Student: The site on this bacterial DUF305 domain-containing protein mixes oily side chains with charged ones. How does a small helical binder cover the former while accommodating the latter?

The target is MRLIFSLTAFILLSFPVNAQEHYQHSAPAAVYGSEFTVFSQEMDAGMNKMMDDMHAPGYTGDPDVDFLAMMIPHHQGAVEMARLVLIYGRDPLTRKFAEEIIAGQQTEIESMKRRLEILRKKPDPEPGGFPALGGTRGPVTPAEK

The starting minibinder is MDDEILDEFEHHLAIIESFVELVEETDDPELRKRAKKVAKQYMKRFYRLYKEYIPMLDDDGRKILKEIFKRFLKLKKKV

A model of the two together, with the target as the first chain:
């Protein structure tokens, strides 16, 4: 009788874990088990890499430079997620969104990389001078590093 | 020339380029195999559309599309 109560108490403690698993388990896994496992692992790995790459440069104090340095890896992560949808996804409209994400954000990545290169090579030497006449950007804050 | 048509080819090329990059960079042989399959599917779609639209464009549009096609051929060699 005491062993039965101990097993019952253990089973009751397991119930909350099963309820939490129930919220994490949203779809039948039998048809998509191994493919969905790969999809979700690659999505999670890509998200972690994206977050690391977005934070890796750190702030320079120039918001134009810092925005671009952060947005490039953010877009790369979105493209990687969209590729997984085109590998594993089956819904035509969802796949169309993924196609548009890759095409649009890949173009933006290329443009942002070119602009970031320019900004890093030609910092504003004198805020409030003639950057509109001699440079590619307007007035910048004097607090540039 | 129809800017929408040329944009559609640029979009296909961007997708192809993205999957060629994945083929070249991944260390997972199963993911590489799947990425190759997707790249080849979009390459076939690109080439079919190219043949369909190249005779329909004016001289300026055809010139632009042929430059896009040169970029496609470079990517095709990688897969």
């Amino acid at each position: 009788m005491r062993l039965i109560f101990s097993l019952t108490a253990f089973i009751l403690l397991s119930f909350p874990v099963n309820a939490q698993e129930h919220y994490q388990h949203s779809a039948p896994a039998a048809v998509y088990g191994s493919e969905f496992t790969v999809f979700s692992q690659e999505m999670d790995a890509g998200m972690n890499k994206m977050m690391d790459d977005m934070h890796a440069p750190g702030y320079t104090g120039d918001p134009d430079v810092d925005f671009l340095a952060m947005m490039i890896p953010h877009h790369q992560g979105a493209v990687e997620m969209a590729r997984l949808v085109l590998i594993y996804g089956r819904d035509p409209l969802t796949r169309k969104f993924a196609e548009e994400i890759i095409a649009g954000q890949q173009t933006e990545i290329e443009s942002m990389k070119r602009r970031l290169e320019i900004l890093r090579k030609k910092p504003d030497p004198e805020p409030g001078g003639f950057p509109a006449l001699g440079g590619t950007r307007g007035p910048v804050t004097p607090a540039e590093k | 020339m129809d800017d929408e048509i040329l944009d559609e080819f640029e979009h296909h090329l961007a997708i192809i380029e993205s999957f060629v990059e994945l083929v070249e960079e991944t260390d997972d042989p199963e993911l590489r195999k799947r990425a190759k399959k997707v790249a080849k599917q979009y390459m076939k779609r690109f080439y079919r559309l190219y043949k369909e639209y190249i005779p329909m464009l004016d001289d300026d549009g055809r010139k632009i599309l042929k430059e896009i096609f040169k970029r496609f051929l470079k990517l095709k060699k990688k897969v």

Tutor: Mutating the binder lets us ask. Structures and outcomes here are all computed, with each effect judged from a predicted interface and nothing measured in a lab.

Student: Binder Glu17 sits near target Glu110, and Glu21 grazes target Arg83. Would glutamate 17 to tyrosine with glutamate 21 to glutamine damage the interface?

Tutor: No, predicted binding holds. Both new residues brush target Gln106, and Gln21 still grazes Arg83. Removing the like-charge pairing brings no evident gain, so the start remains our working design.

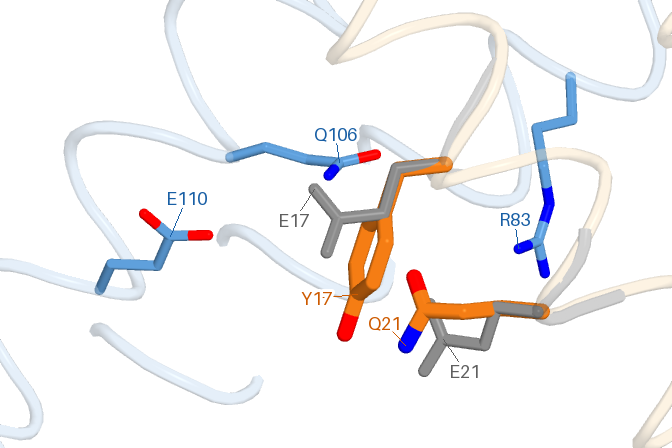
Binder Tyr17 and Gln21 with Arg83, Gln106 and Glu110; old side chains are gray, new ones orange and target residues blue. In every panel, a dashed line is a polar contact in that particular model; the discussion ignores those that don't recur across predictions.

Student: Evaluate phenylalanine 19 to valine, arginine 34 to histidine and valine 38 to alanine. All three originals touch target Ile87; Phe19 also meets Arg83 and Leu86, while Arg34 meets Tyr88 and salt-bridges Glu35.

Tutor: A far worse binder, by prediction, with no reliable placement. Shrinking three residues around Ile87 probably strips away packing along with the salt bridge.

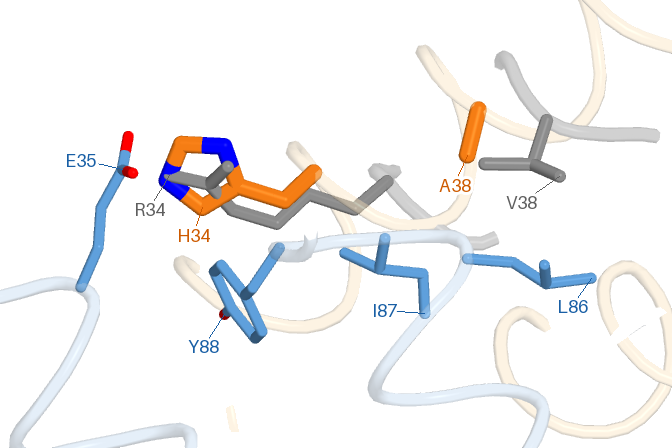
Binder His34 and Ala38 with target Glu35, Leu86, Ile87 and Tyr88.

Student: Leu22 rests on target Arg83, and Val38 on Ile87. Does leucine 22 to tryptophan with valine 38 to tyrosine compromise binding?

Tutor: Yes, the model says so. Trp22 spreads across target Arg83, Leu84 and Ile87, and Tyr38 keeps Ile87, but binder Tyr42 loses Leu86. Two large rings may crowd the fit.

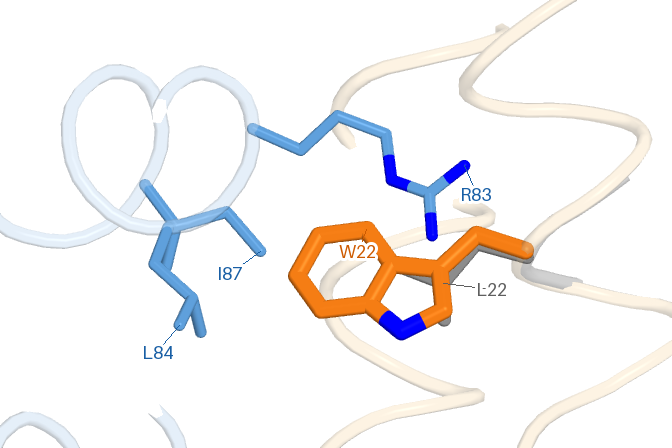
Binder Trp22 with target Arg83, Leu84 and Ile87.

Student: Asp28 lies near target Glu42, while binder Tyr42 touches Leu86 and hydrogen-bonds to Glu99. Might aspartate 28 to glycine with tyrosine 42 to proline bind more poorly?

Tutor: No, binding should be similar, although neither replacement keeps a steady contact. Tyr42 may be dispensable, or relieving repulsion may offset its loss. The working design stays.

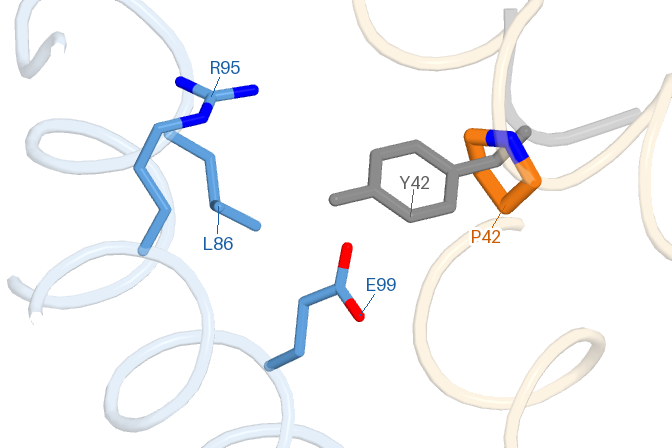
Binder Pro42 with target Leu86, Arg95 and Glu99.

Student: Would glutamate 21 to glutamine with leucine 22 to isoleucine hurt? Glu21 skims target Arg83, and Leu22 leans on it.

Tutor: Yes, binding likely suffers badly, and no convincing complex emerges. Gln21 is tolerated in another design, so suspicion falls on isoleucine, whose branching near the backbone may suit this helical position poorly.

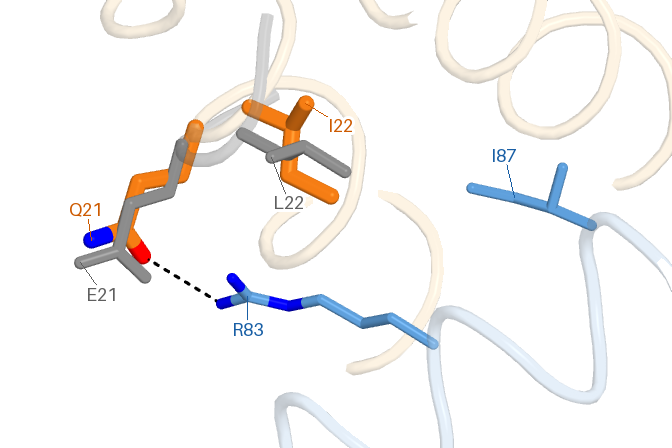
Binder Ile22 and Gln21 with target Arg83 and Ile87.

Student: Ser18 hydrogen-bonds to target Arg83, Glu21 grazes it, and Val38 touches Ile87. How do serine 18 to proline, glutamate 21 to methionine and valine 38 to isoleucine compare?

Tutor: They make a worse predicted binder. Pro18 retains a backbone hydrogen bond and meets target Val79, Ile102 and Gln106; the others keep their partners. The contacts don't explain the drop, though proline may strain the helix.

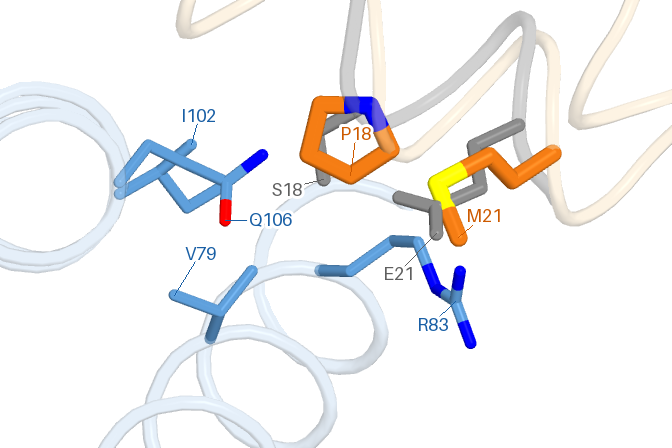
Binder Pro18 and Met21 with target Val79, Arg83, Ile102 and Gln106.

Student: Ala14 touches target Ala103, and Phe19 covers Arg83, Leu86 and Ile87. Does alanine 14 to methionine with phenylalanine 19 to tyrosine weaken binding?

Tutor: Yes, severely in the prediction, which finds no trustworthy arrangement. Methionine may lack room, or tyrosine's hydroxyl may sit badly against oily surface.

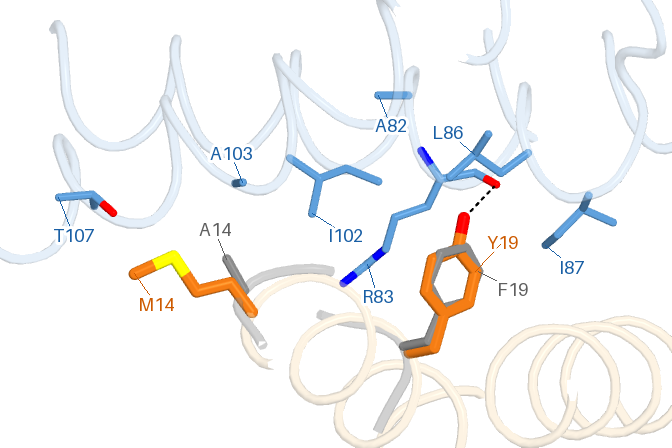
Binder Tyr19 and Met14 with target Arg83, Leu86, Ile87 and Ala103.

Student: Ile15 lies against target Glu99 and Ile102. Might isoleucine 15 to asparagine bind more poorly, paired with phenylalanine 19 to glutamine at the Leu86 and Ile87 patch?

Tutor: Yes, much poorer binding is expected, with no settled position. Burying polar amides against hydrocarbon probably costs hydrogen bonds to water without replacing them.

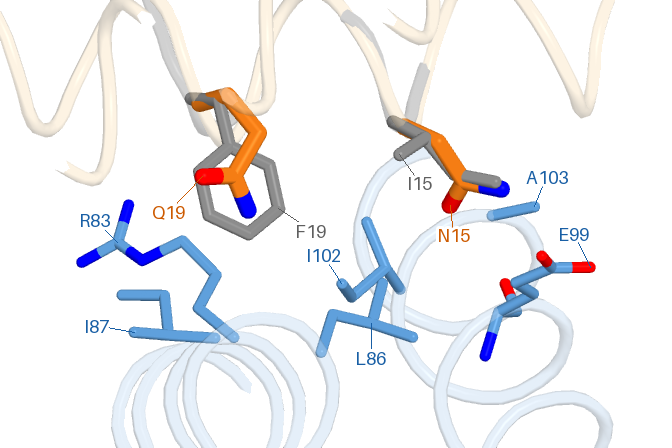
Binder Gln19 and Asn15, overlaid on the earlier pose, with target Leu86, Ile87, Glu99 and Ile102.

Student: Would leucine 22 to glutamine with arginine 34 to valine damage the interface? Leu22 contacts target Arg83; Arg34 spans Glu35, Ile87 and Tyr88.

Tutor: Yes, predicted binding falls sharply, and the docking is uncertain. Valine has neither the reach nor the charge to pair with Glu35, though Gln22 may share the blame.

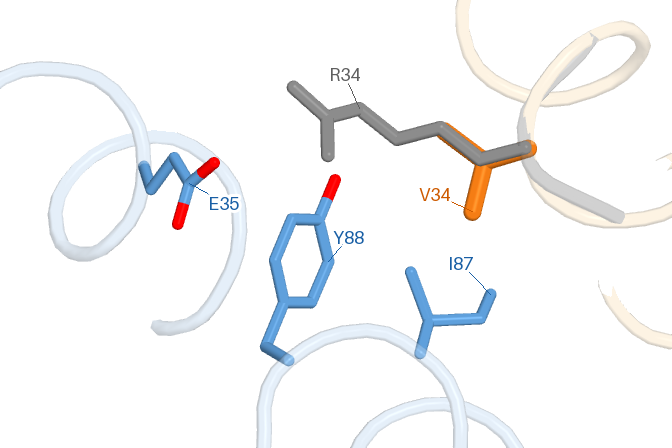
Binder Val34, overlaid on the earlier pose, with target Glu35, Ile87 and Tyr88.

Student: Evaluate serine 18 to alanine with phenylalanine 19 to leucine. Ser18 hydrogen-bonds to target Arg83, and Phe19 touches Arg83, Leu86 and Ile87.

Tutor: A better predicted binder, which becomes the working design. Ala18 keeps the backbone hydrogen bond and meets target Ile102, while Leu19 touches Ile87. Binder Leu22 now reaches Ile87 too, and Glu25 salt-bridges Arg83, despite nearing Glu80. Together, these smaller, helix-friendly residues may let the helix seat better.

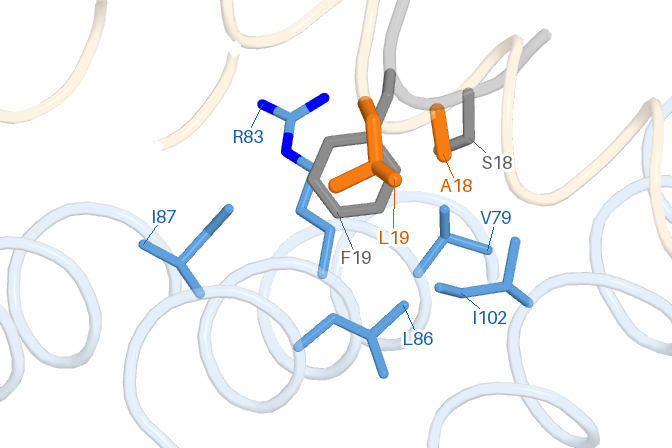
Binder Ala18 and Leu19 with target Arg83, Leu86, Ile87 and Ile102.

Student: Ile15 touches target Glu99 and Ile102, Val38 touches Ile87, and Tyr47 has no steady partner. Do isoleucine 15 to valine, valine 38 to threonine and tyrosine 47 to glutamate compromise binding?

Tutor: No, the prediction matches the working design, which stays. Val15 keeps both partners, Thr38 touches Leu86 and Ile87, and Glu47 stays clear. Similar shapes probably preserve the packing.

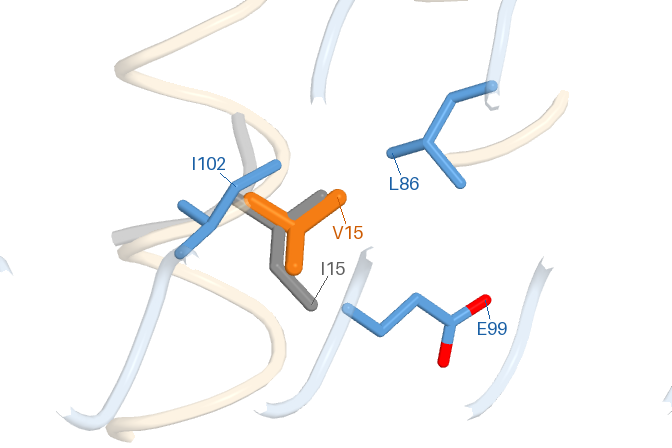
Binder Val15 with target Leu86, Glu99 and Ile102.

Student: Glu21 skims target Gln76, Arg83 and Gln106, and Arg45 salt-bridges Glu99. Might glutamate 21 to arginine with arginine 45 to glutamine bind more poorly?

Tutor: No, similar binding is expected, so we keep neither. Arg21 only brushes Arg83 and Gln106, and Gln45 loses the bridge, suggesting that it contributes little.

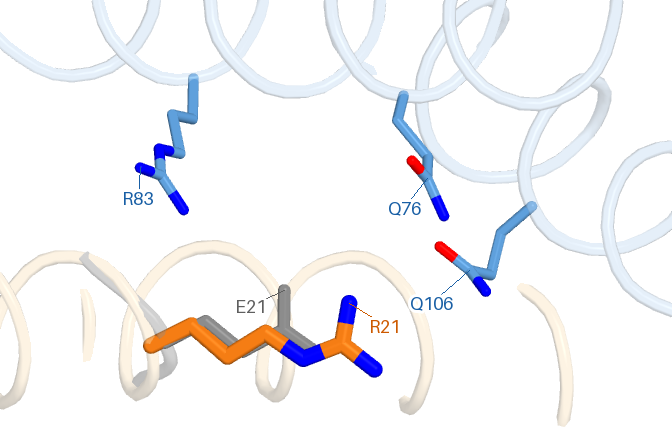
Binder Arg21 with target Gln76, Arg83 and Gln106.

Student: Would glutamate 21 to lysine with leucine 22 to glycine do harm? Glu21 makes only glancing contacts, while Leu22 rests on target Arg83 and Ile87.

Tutor: No, binding likely holds, though neither carries forward. Lys21 loses contact, Gly22 just grazes Arg83, and binder Ala18 and Glu25 lose their bonds to it. Leu19 gains target Leu86, perhaps compensating. Here, at least, Leu22 appears dispensable.

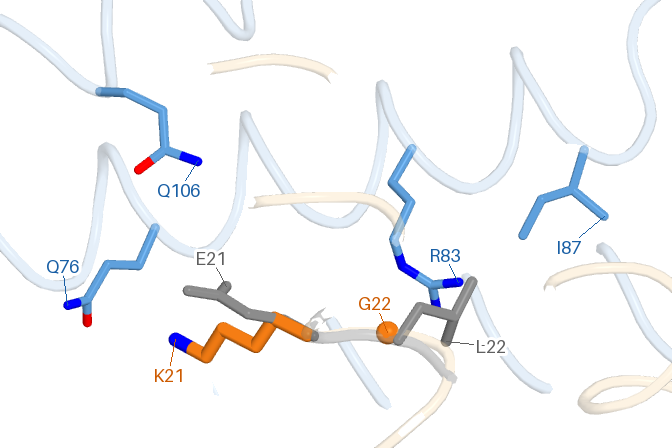
Binder Gly22 and Lys21 with target Gln76, Arg83, Ile87 and Gln106.

Student: His11 touches target Ala103, and Ile15 touches Glu99 and Ile102. Is histidine 11 to leucine with isoleucine 15 to threonine better, worse or equivalent?

Tutor: Far worse, as modelled. Leu11 meets target Glu99, Glu100 and Ala103, but Thr15 only skims Leu86, Glu99 and Ile102. Since similarly shaped valine is tolerated, threonine's polarity is a plausible cause, though leucine beside two acids may also cost.

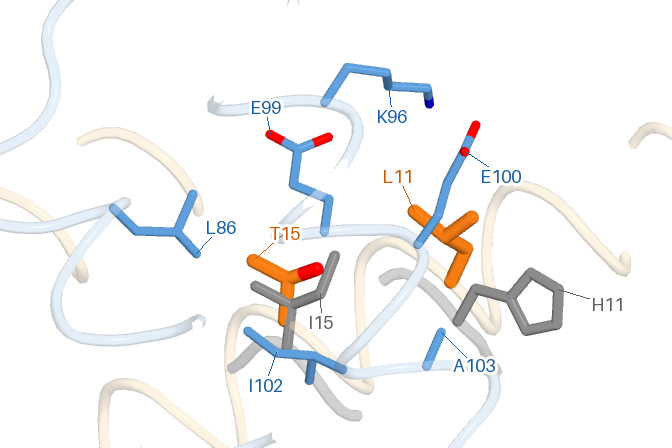
Binder Leu11 and Thr15 with target Glu99, Glu100, Ile102 and Ala103.

Student: Does glutamate 21 to aspartate with arginine 34 to phenylalanine compromise binding? Glu21 is peripheral; Arg34 salt-bridges target Glu35, hydrogen-bonds to Ile87's backbone and lies against Ile87 and Tyr88.

Tutor: Yes, heavily in the prediction, and the binder shifts. Asp21 grazes Arg83. Phe34 touches the same three residues as arginine but forms neither polar bond, suggesting that packing alone is insufficient there.

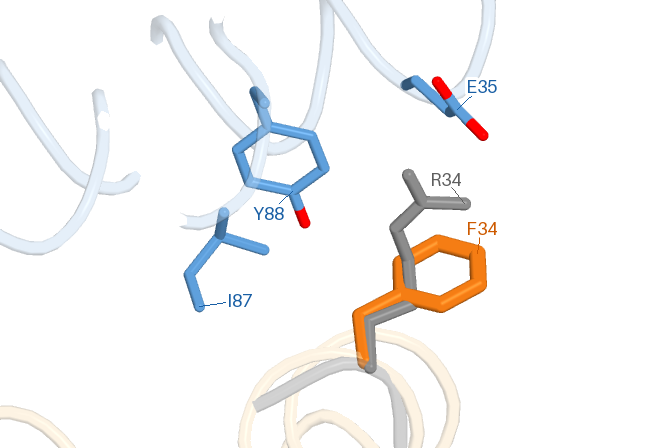
Binder Phe34 with target Glu35, Ile87 and Tyr88, the old binder overlaid on the new pose.

Student: Asp28 sits near target Glu42, Arg34 engages Glu35, Ile87 and Tyr88, and Leu49 has no steady partner. Might aspartate 28 to asparagine, arginine 34 to lysine and leucine 49 to aspartate bind more poorly?

Tutor: No, this should bind better, and it becomes the working design. Lys34 preserves the packing and salt bridge, Asn28 brushes target Val38 and Glu42, and Asp49 stays clear. Binder Arg45 loses its bridge to Glu99. Reduced repulsion at 28 may help, but the three contributions cannot be separated.

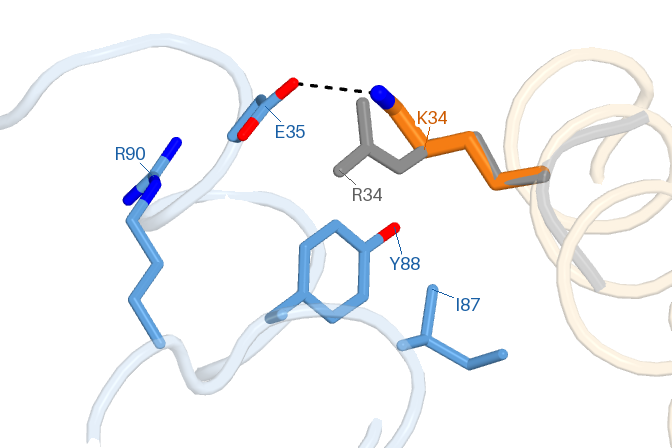
Binder Lys34 with target Glu35, Ile87, Tyr88 and Arg90.

Student: Would isoleucine 15 to valine with glycine 61 to serine damage the interface? Ile15 still meets target Glu99 and Ile102; Gly61 has no lasting contact.

Tutor: No, predicted binding holds, and the working design stands. Val15 retains both contacts, probably supplying enough hydrocarbon, while Ser61 stays off the target.

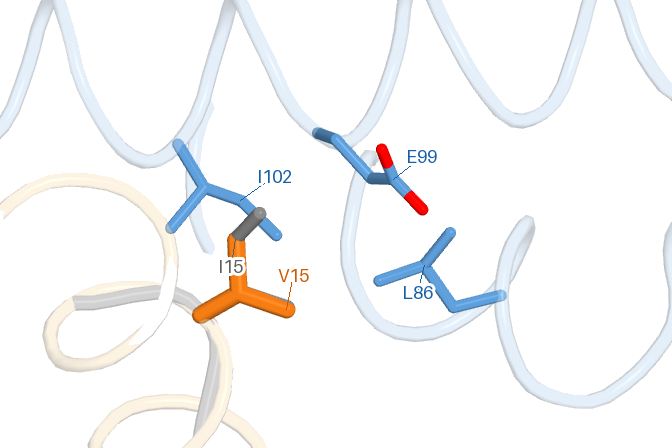
Binder Val15 with target Leu86, Glu99 and Ile102, the old binder overlaid on the new pose.

Student: Evaluate isoleucine 15 to valine, methionine 43 to isoleucine and arginine 45 to glutamate. Only Ile15 now has steady partners, target Glu99 and Ile102.

Tutor: Equivalent by prediction, so nothing is adopted. Val15 keeps those partners, and the others stay out of contact, which likely explains why reversing a charge matters so little.

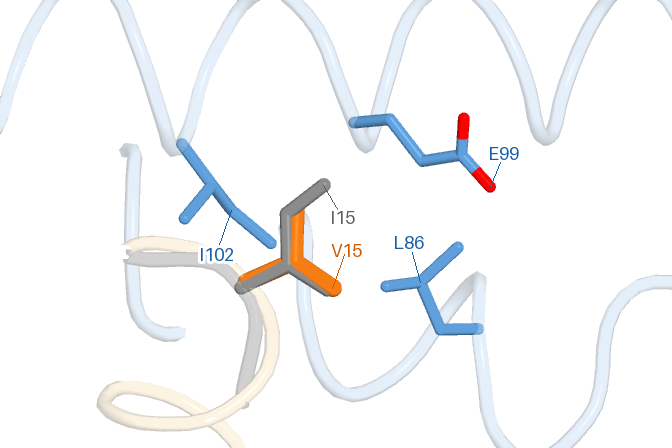
Binder Val15 with target Leu86, Glu99 and Ile102.

Student: Do isoleucine 15 to aspartate, glutamate 17 to lysine and glutamate 21 to leucine compromise binding? Ile15 touches target Glu99 and Ile102, Glu17 is free, and Glu21 skims Gln76 and Arg83.

Tutor: Yes, the predicted loss is large. Lys17 stays free and Leu21 grazes Arg83. Asp15 loses Ile102 and presses against Leu86 and the like-charged Glu99, making it the likeliest cause.

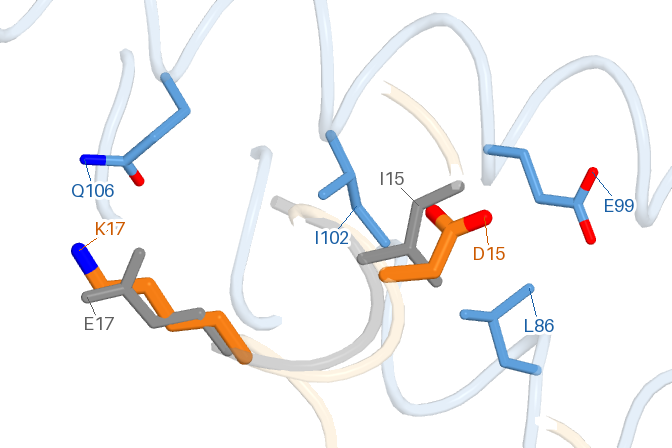
Binder Asp15 and Lys17 with target Leu86, Glu99, Ile102 and Gln106.

Student: Which design comes out best?

Tutor: The one carrying Ala18, Leu19, Asn28, Lys34 and Asp49. Its interface is confidently modelled, and it is predicted to bind far better than the start.

Its sequence is MDDEILDEFEHHLAIIEALVELVEETDNPELRKKAKKVAKQYMKRFYRDYKEYIPMLDDDGRKILKEIFKRFLKLKKKV

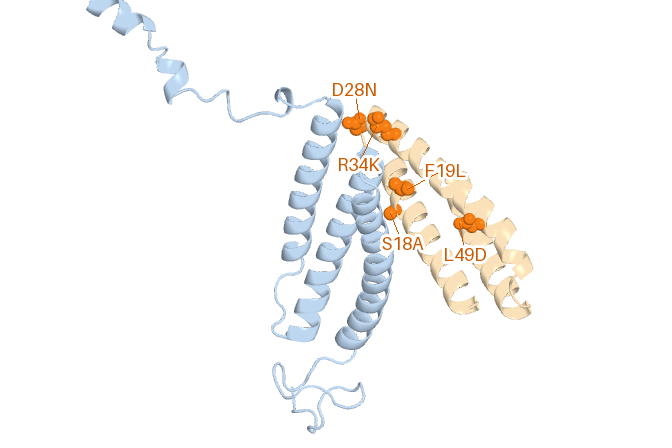
The final complex, with the target pale blue, the binder pale orange and side chains differing from the start as orange spheres.

Student: So what does this target want?

Tutor: The predictions favor modest nonpolar side chains facing target Ile87 and Ile102: isoleucine or valine at binder position 15, alanine at 18 paired with leucine at 19, and something valine-sized at 38. At 34 they favor lysine or arginine, whose long chain lies along target Ile87 and Tyr88 while its positive tip meets Glu35. Binder Leu22 and Glu25 engage target Arg83, and Tyr42 engages Glu99, but those contacts appear less essential. Positions 21 and 45 accept either charge.

Because the mutations come in groups, the warnings are inferences. The predictions argue against polar residues at 15 or 19, losing the positive charge at 34, proline at 18, isoleucine at 22, and large rings together at 22 and 38.